# Reshaping a minibinder interface, swap by swap

The target is a Rho termination factor N-terminal domain-containing protein from Cytobacillus.

Target sequence: MTTQLRVKIKDSVFPIRIKGARYHNGDELIVDKKDFSDKMMEIVEEVKQDPEFEALKEKAKELKIKSYTKMKKEELQAAVEEKLAEESE

Starting binder: SPAYVKFLQNMPESLALSQLGDDSPEMRRLVRKIKAGRYTERDLRRLKRTWRKTDPDFDEYLQ

In silico complex, binder last:
Amino acid sequence: MTTQLRVKIKDSVFPIRIKGARYHNGDELIVDKKDFSDKMMEIVEEVKQDPEFEALKEKAKELKIKSYTKMKKEELQAAVEEKLAEESE
Amino acid sequence: SPAYVKFLQNMPESLALSQLGDDSPEMRRLVRKIKAGRYTERDLRRLKRTWRKTDPDFDEYLQ
């Protein structure tokens, strides 16, 4: 289960302020599940967390691998492994 | 009850506090009173004062 949802604002009487931005009916955004309102939002999809992929991104950042944020998980794993092998010789 | 009260009542406490820009314990207690329907005119004045500091368009909600 994820802690975040992609939602569409619907049936809100007023614009909703979230993290400094205003959202109107029809706008989509990512919200934490704790902020979900079934009166003002409909769920478009659940955002799946992938902690292994997030850990790989953090490792790539430490290793200074260029463009790691644009890589697929498998590509990122290979790049991290290659960089670590270089540091071992 | 006023529209701006119903607006806050229709959202979770965390989202309501985001509208007000103040997540202090005092504001949490106020929001809980609002959501329970147990608020006074003094509570509403406090609520509106805080909301105006955060949302420059707040007075549009008072229409």

Nothing here is measured: every structure and outcome is a computed prediction.

## The binder's first two helices and their connecting loop

What happens to affinity when M11I is introduced? The binder's Met11 sits in a loop and rests against the target's Met40.

Prediction: affinity falls sharply. Ile11 only grazes the target's Ser37 and Met40. A shorter, branched side chain probably cannot match methionine's flexible reach.

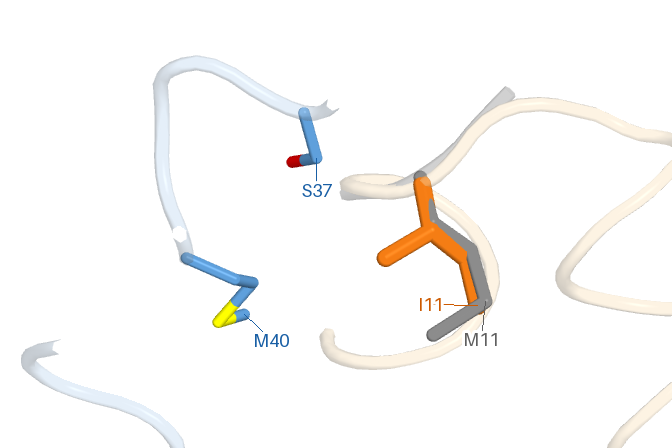
M11I beside target Ser37 and Met40, with the old side chain gray, the new one orange and target residues blue. The close-ups each come from a single predicted structure, whose polar contacts are dashed; the text goes by what most predictions agree on, which may be fewer bonds.

Say we engineer S14N into helix 2, where the binder's Ser14 hydrogen-bonds to the target's Asp35 and Lys34 backbone. Gain, loss or no real change in binding?

Prediction: a large loss. Asn14 finds no lasting partner, and the binder's Pro12 loses touch with target Ser37. The larger amide likely does not fit where serine's small hydroxyl does.

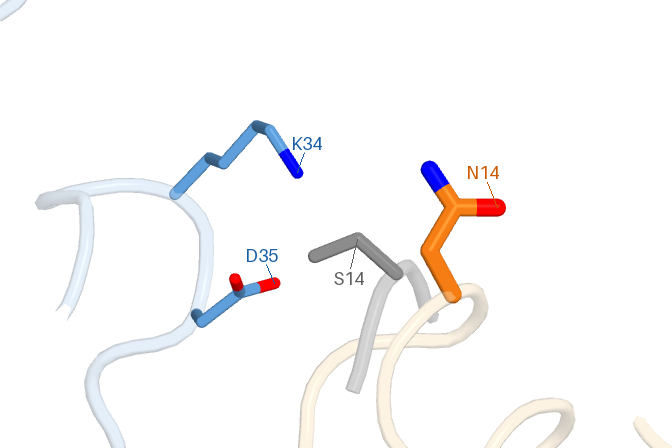
S14N with target Lys34 and Asp35.

Do F7Q and S18D together affect binding? The binder's Phe7, in helix 1, nestles against target Phe14, Ile16 and Met40, while its Ser18, in helix 2, brushes target Arg17.

Prediction: they seem to, and binding weakens. Gln7 keeps the Phe14 contact and hydrogen-bonds to the target's Ser12 and the backbone of its Val13 and Phe14. Asp18 bonds to the target's Lys19 backbone. These polar links may not repay the lost hydrophobic packing, though neither swap is isolated.

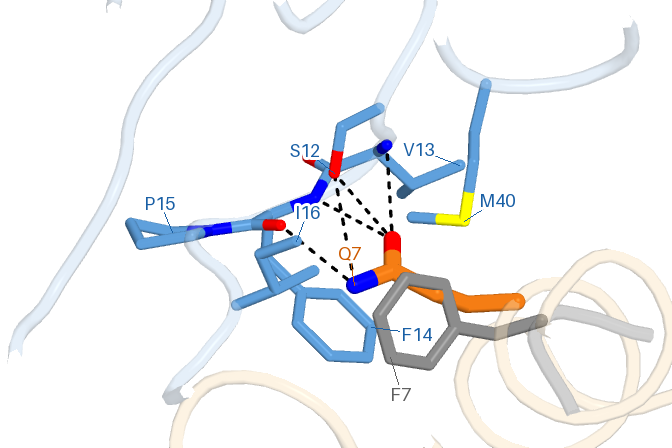
F7Q with target Ser12, Val13, Phe14, Ile16 and Met40.

Does pairing A3L with F7P weaken or strengthen the binder's grip? In helix 1, Ala3 skims target Phe14, and Phe7 covers the target's hydrophobic patch of Phe14, Ile16 and Met40.

Prediction: it weakens the grip greatly. The binder can no longer be placed reliably on the target. Proline may disrupt helix 1 as well as removing the aromatic ring, but Leu3's share is unknown.

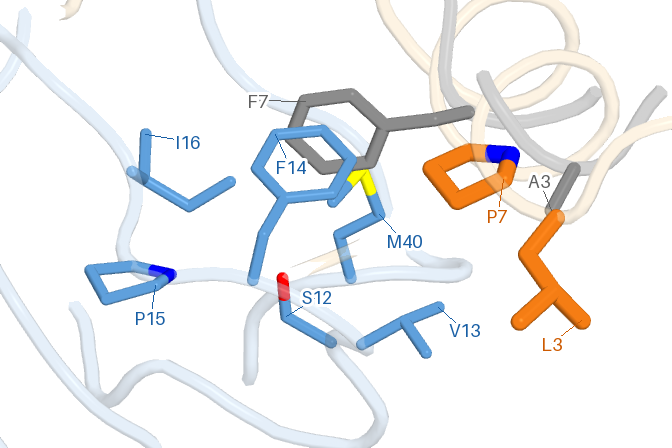
F7P and A3L near target Phe14, Ile16 and Met40.

Is S18Q tolerated without loss of affinity? The binder's Ser18 makes only glancing contact with target Arg17.

Prediction: yes, and affinity even improves. Gln18 hydrogen-bonds to the target's Lys19 backbone and Asp35, and the binder's Leu15 gains contact with target Ile16. Glutamine appears long enough to bridge partners that serine cannot reach. S18Q is carried forward, and this variant replaces the starting binder as the best design so far.

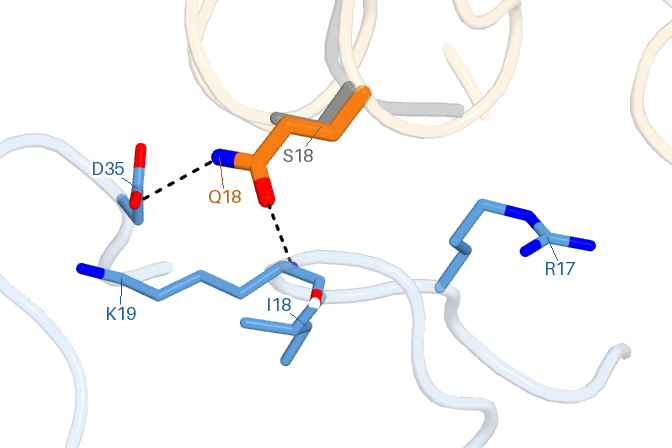
S18Q with target Arg17, Ile18, Lys19 and Asp35.

## The target's hydrophobic patch and arginines

What happens to affinity with F7S, which replaces the binder's ring lying against target Phe14, Ile16 and Met40?

Prediction: affinity drops steeply. Ser7 touches only Phe14, and the binder's Leu15 slips off target Ile16. Serine is probably too small and polar to cover this greasy surface.

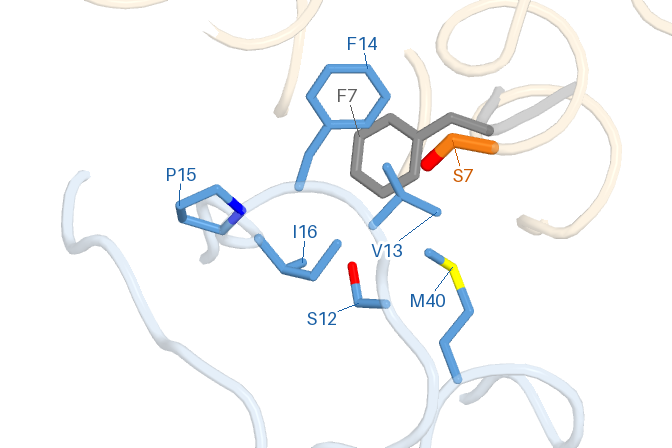
F7S facing target Phe14, Ile16 and Met40.

Say we combine L15N and D57W. The binder's Leu15, in helix 2, leans on target Ile16 and Asp35, and its Asp57, in helix 5, just reaches target Arg22. Gain, loss or no real change?

Prediction: a heavy loss. Asn15 trades its packing for a hydrogen bond to the target's Asp35 backbone, while Trp57 lies against Arg22. Losing leucine's hydrophobic bulk is a plausible cause, although either swap could contribute.

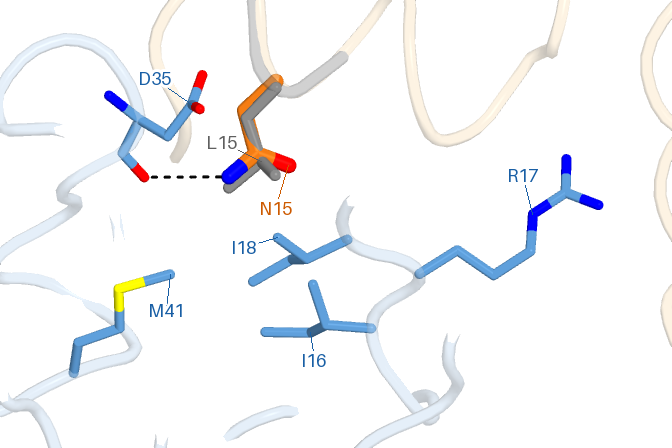
L15N among target Ile16, Ile18 and Asp35.

Do F7L and D55P change how the binder holds the target? Its Phe7 spans the hydrophobic patch, and its loop residue Asp55 forms a salt bridge with target Arg22.

Prediction: they seem to, with much weaker binding. Leu7 keeps target Phe14 and Met40 but misses Ile16, and Pro55 merely brushes target Arg17 and Arg22. The binder's Met11 and Leu15 also lose packing. Both the thinner hydrophobic cover and the missing charge pair may matter.

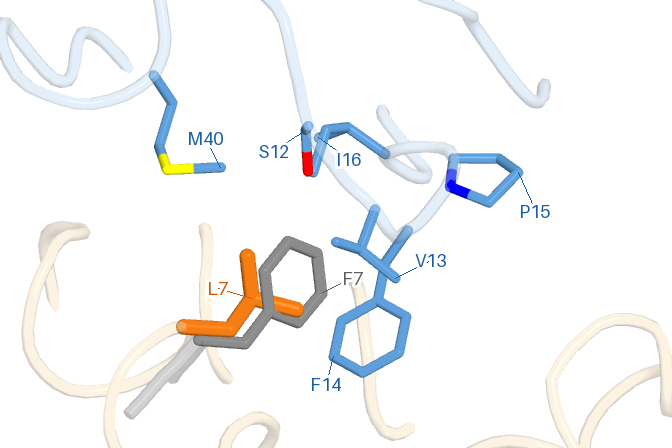
F7L with target Phe14, Ile16 and Met40.

## Binder position 10 and the contact helices

Does N10Q weaken or strengthen the grip? The binder's Asn10, in helix 1, makes a backbone hydrogen bond to target Ser37 and rests on target Lys39.

Prediction: neither, the grip is essentially unchanged. Gln10 makes the same contacts, likely because a backbone bond depends little on side-chain length. The swap is not kept.

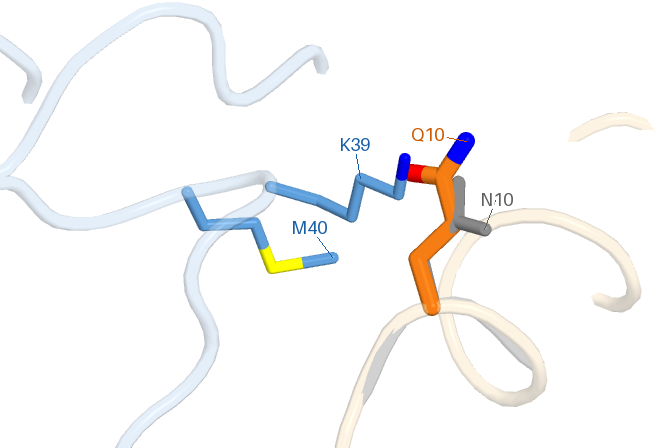
N10Q beside target Lys39 and Met40.

Are T54G and Y61W tolerated without loss of affinity? The binder's Thr54, in helix 4, lies against target Arg17 and bonds to it through the backbone. Its Tyr61, in helix 5, sits on target Phe14 and Pro15 and hydrogen-bonds to target Arg22.

Prediction: no, affinity declines. Gly54 retains the backbone bond without the packing, while Trp61 retains the packing without the hydrogen bond. Either loss could be responsible, and glycine may also loosen the helix.

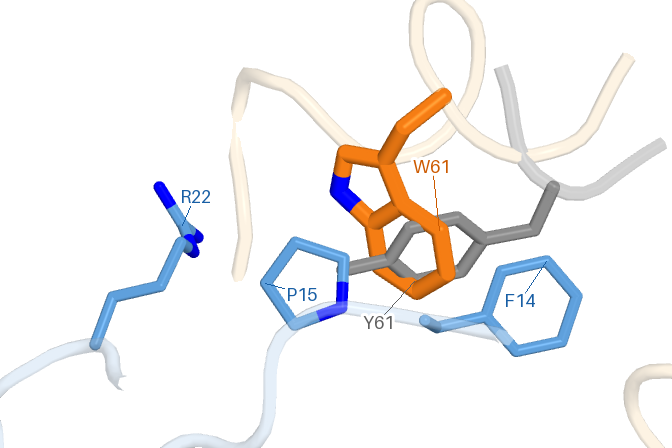
Y61W with target Phe14, Pro15 and Arg22, the old binder overlaid on the new pose.

What happens to affinity when L15Y and Q18R enter helix 2? The binder's Leu15 contacts target Ile16 and Asp35, and its Gln18 bridges the target's Lys19 backbone and Asp35.

Prediction: affinity falls a long way. No trustworthy bound arrangement emerges, so contacts cannot explain the result. Two larger side chains may simply crowd this face of the helix.

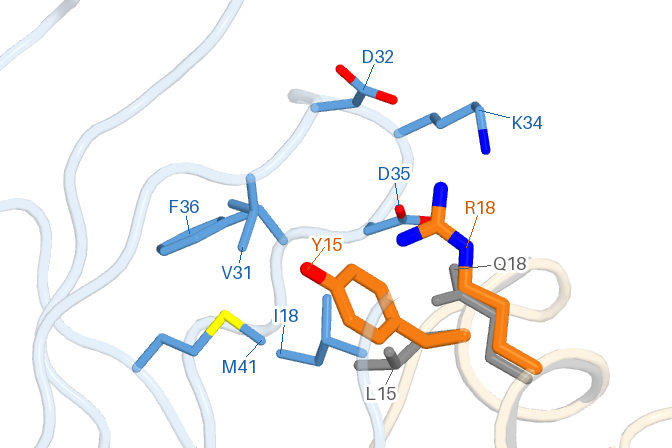
L15Y and Q18R superimposed on the earlier design's pose, near target Ile18, Lys34 and Asp35.

Say we introduce P2R and N10D. The binder's Pro2, in a loop, has no regular target contact, while its Asn10 meets target Ser37 and Lys39. Gain, loss or no real change?

Prediction: a gain. The contacts do not explain it, since Arg2 finds no stable partner and Asp10 repeats asparagine's interactions. A negative charge near the target's Lys39 might help, but neither swap can be credited alone. Both join S18Q in the best design so far.

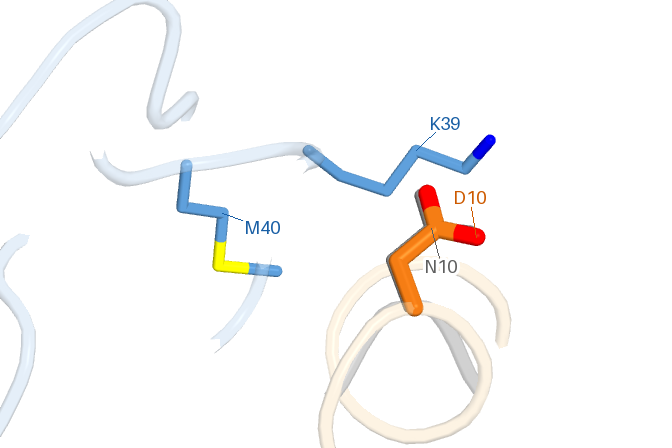
N10D beside target Lys39 and Met40.

Does combining F7L with Y61W affect binding? The binder's Phe7 touches target Phe14, Ile16 and Met40, and its Tyr61 touches target Phe14 and Pro15.

Prediction: it seems to, and binding weakens greatly. Trp61 adds contact with target Arg22, but neither Leu7 nor the binder's Leu15 holds on to target Ile16. The same gap appears in the earlier F7L variant, which hints that leucine underfills position 7, though both tests include a second swap.

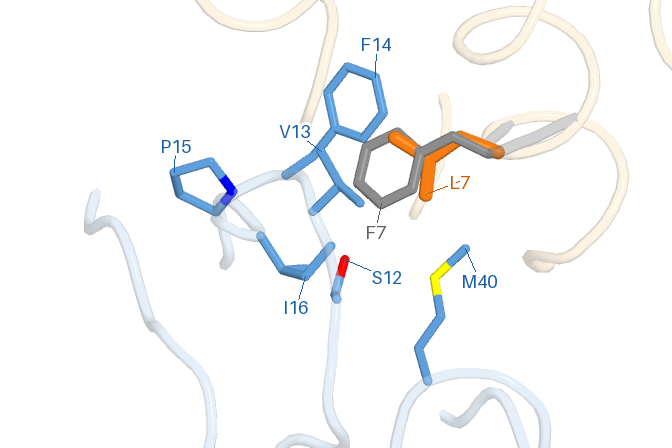
F7L against target Phe14, Ile16 and Met40.

## The binder's Leu15, Pro12 and Phe7

Does L15P loosen or tighten the grip? In the best design so far, Leu15 fits against target Ile16, Ile18 and Asp35.

Prediction: it loosens the grip severely. The binder's position on the target becomes uncertain. Proline lacks the backbone hydrogen a helix relies on, so it probably distorts helix 2 while also giving up leucine's reach.

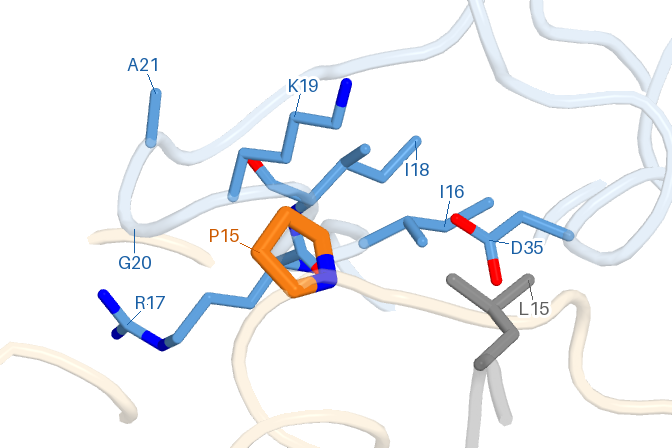
L15P overlaid on the earlier design's pose, with target Ile16, Ile18 and Asp35.

Is L15V tolerated without loss of affinity? It replaces the same binder leucine, next to target Ile16, Ile18 and Asp35.

Prediction: no, much affinity is lost. Val15 reaches only Asp35, and the binder's Ser14, Gln18 and Thr54 all lose hydrogen bonding to the target. Being hydrophobic is apparently not enough. Leucine's length may seat the helix so that the surrounding polar groups line up.

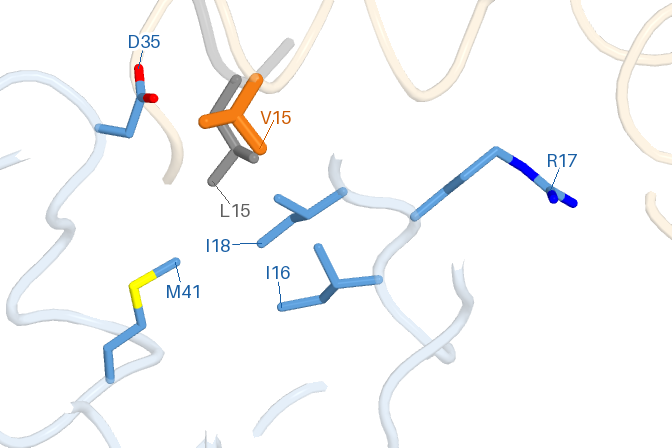
L15V among target Ile16, Ile18 and Asp35.

What happens to affinity with Y4F and P12D? The binder's Tyr4, in helix 1, grazes target Phe14, and its loop residue Pro12 tucks against target Asp35, Phe36 and Ser37.

Prediction: affinity falls sharply. Phe4 settles onto Phe14, but Asp12 hardly meets target Lys34 and Phe36, and the binder's Ser14 and Leu15 lose contacts too. Aspartate may relax the loop or repel the target's Asp35, though Y4F's role cannot be separated out.

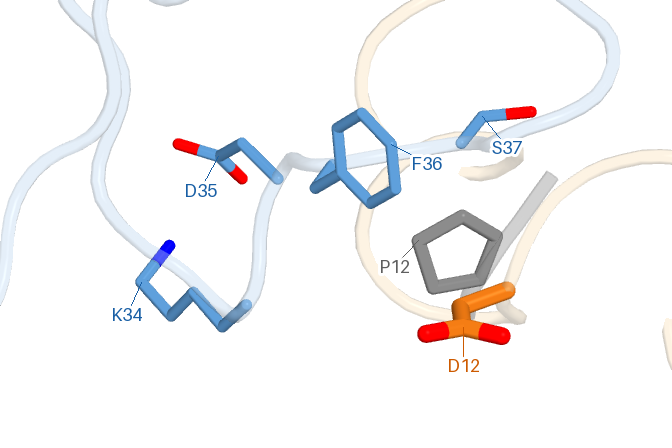
P12D with target Lys34, Asp35, Phe36 and Ser37.

Say we make P12F alone, replacing the binder proline that lies along target Asp35, Phe36 and Ser37. Gain, loss or no real change?

Prediction: a large loss. There is no dependable model of the complex to inspect. Taken with the P12D variant, this suggests the site suits a compact, rigid residue.

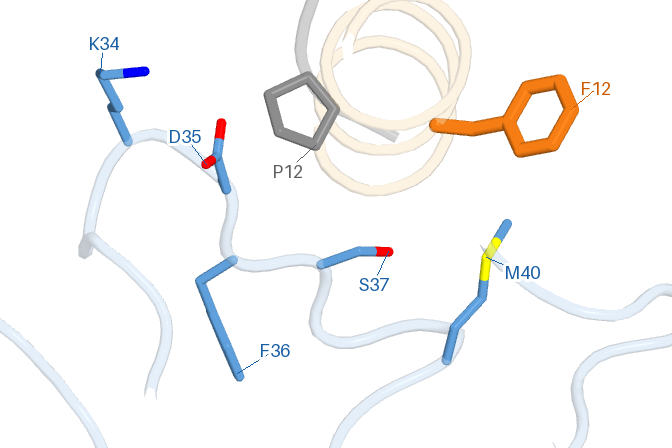
P12F placed on the earlier design's pose, near target Asp35, Phe36 and Ser37.

Do F7V and L15Q affect binding? The binder's Phe7 and Leu15 both touch target Ile16, with the first also meeting target Phe14 and Met40, and the second target Ile18 and Asp35.

Prediction: they seem to, and binding is far weaker. The variant has no convincing docked position. Shrinking one hydrophobic side chain and making the other polar likely removes much of the interface's nonpolar core.

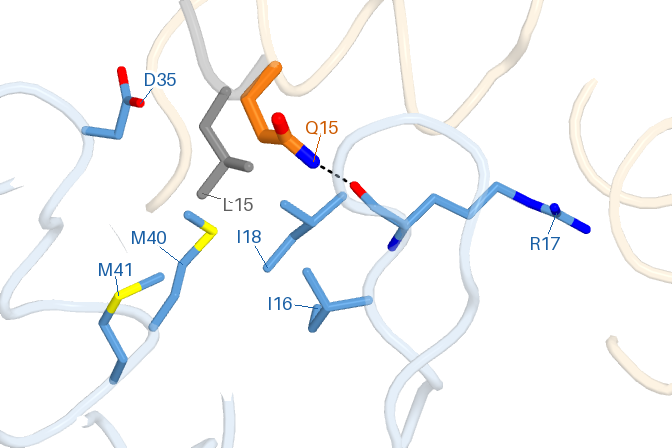
L15Q with target Ile16, Ile18, Asp35 and Met40.

Does F7I weaken or strengthen the grip? The binder's Phe7 again starts out against target Phe14, Ile16 and Met40.

Prediction: it weakens the grip greatly. Ile7 holds Phe14 and Met40 but not Ile16, and the binder's Leu15 comes away from target Ile16 and Asp35. No replacement at position 7 shows packing against Ile16, suggesting that it takes phenylalanine's broad ring to span the patch.

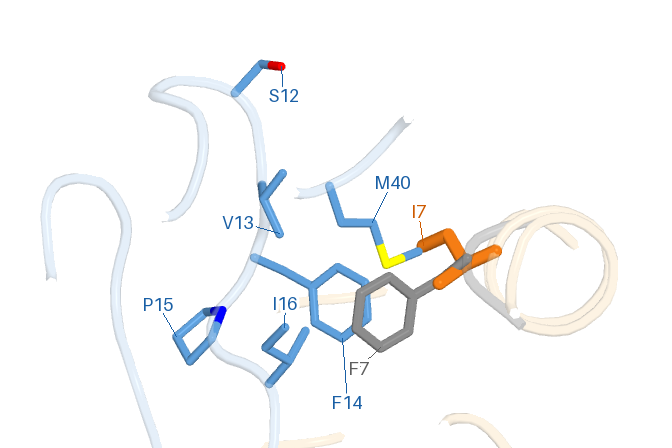
F7I facing target Phe14, Ile16 and Met40.

## The whole interface

The best design overall carries P2R, N10D and S18Q. It has a confidently modelled interface and is predicted to bind far better than the starting binder.

Final binder: SRAYVKFLQDMPESLALQQLGDDSPEMRRLVRKIKAGRYTERDLRRLKRTWRKTDPDFDEYLQ

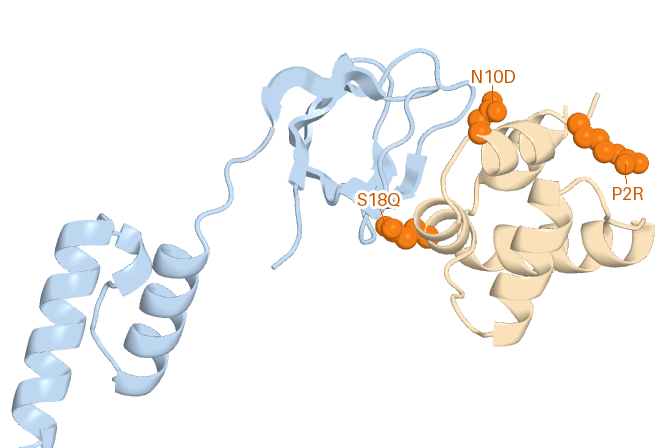
The final complex, with the target pale blue, the binder pale orange and side chains that differ from the start as orange spheres.

What does this target want from a binder? The predictions favor a closely fitted hydrophobic core. The binder's Phe7 spans target Phe14, Ile16 and Met40, its Leu15 reaches target Ile16 and Ile18, and its flexible Met11 meets target Met40. A compact proline at binder position 12 fits along target Asp35 to Ser37.

Around that core, they favor polar side chains of matching length: a small serine at binder position 14 for the target's Lys34 backbone and Asp35, and a longer glutamine at 18 to link the target's Lys19 backbone and Asp35. Binder position 10 is more permissive, accepting glutamine or, alongside Arg2, aspartate. The binder's Thr54, Asp55 and Asp57 near the target's arginines, and its Tyr61 on target Phe14 and Pro15, look worth keeping, though that evidence comes only from paired swaps.

The predictions argue against shrinking the core side chains, putting proline into the contact helices and trading hydrophobic packing for hydrogen bonds. Even mild-looking swaps such as M11I, L15V and F7I are expected to cost a great deal of affinity.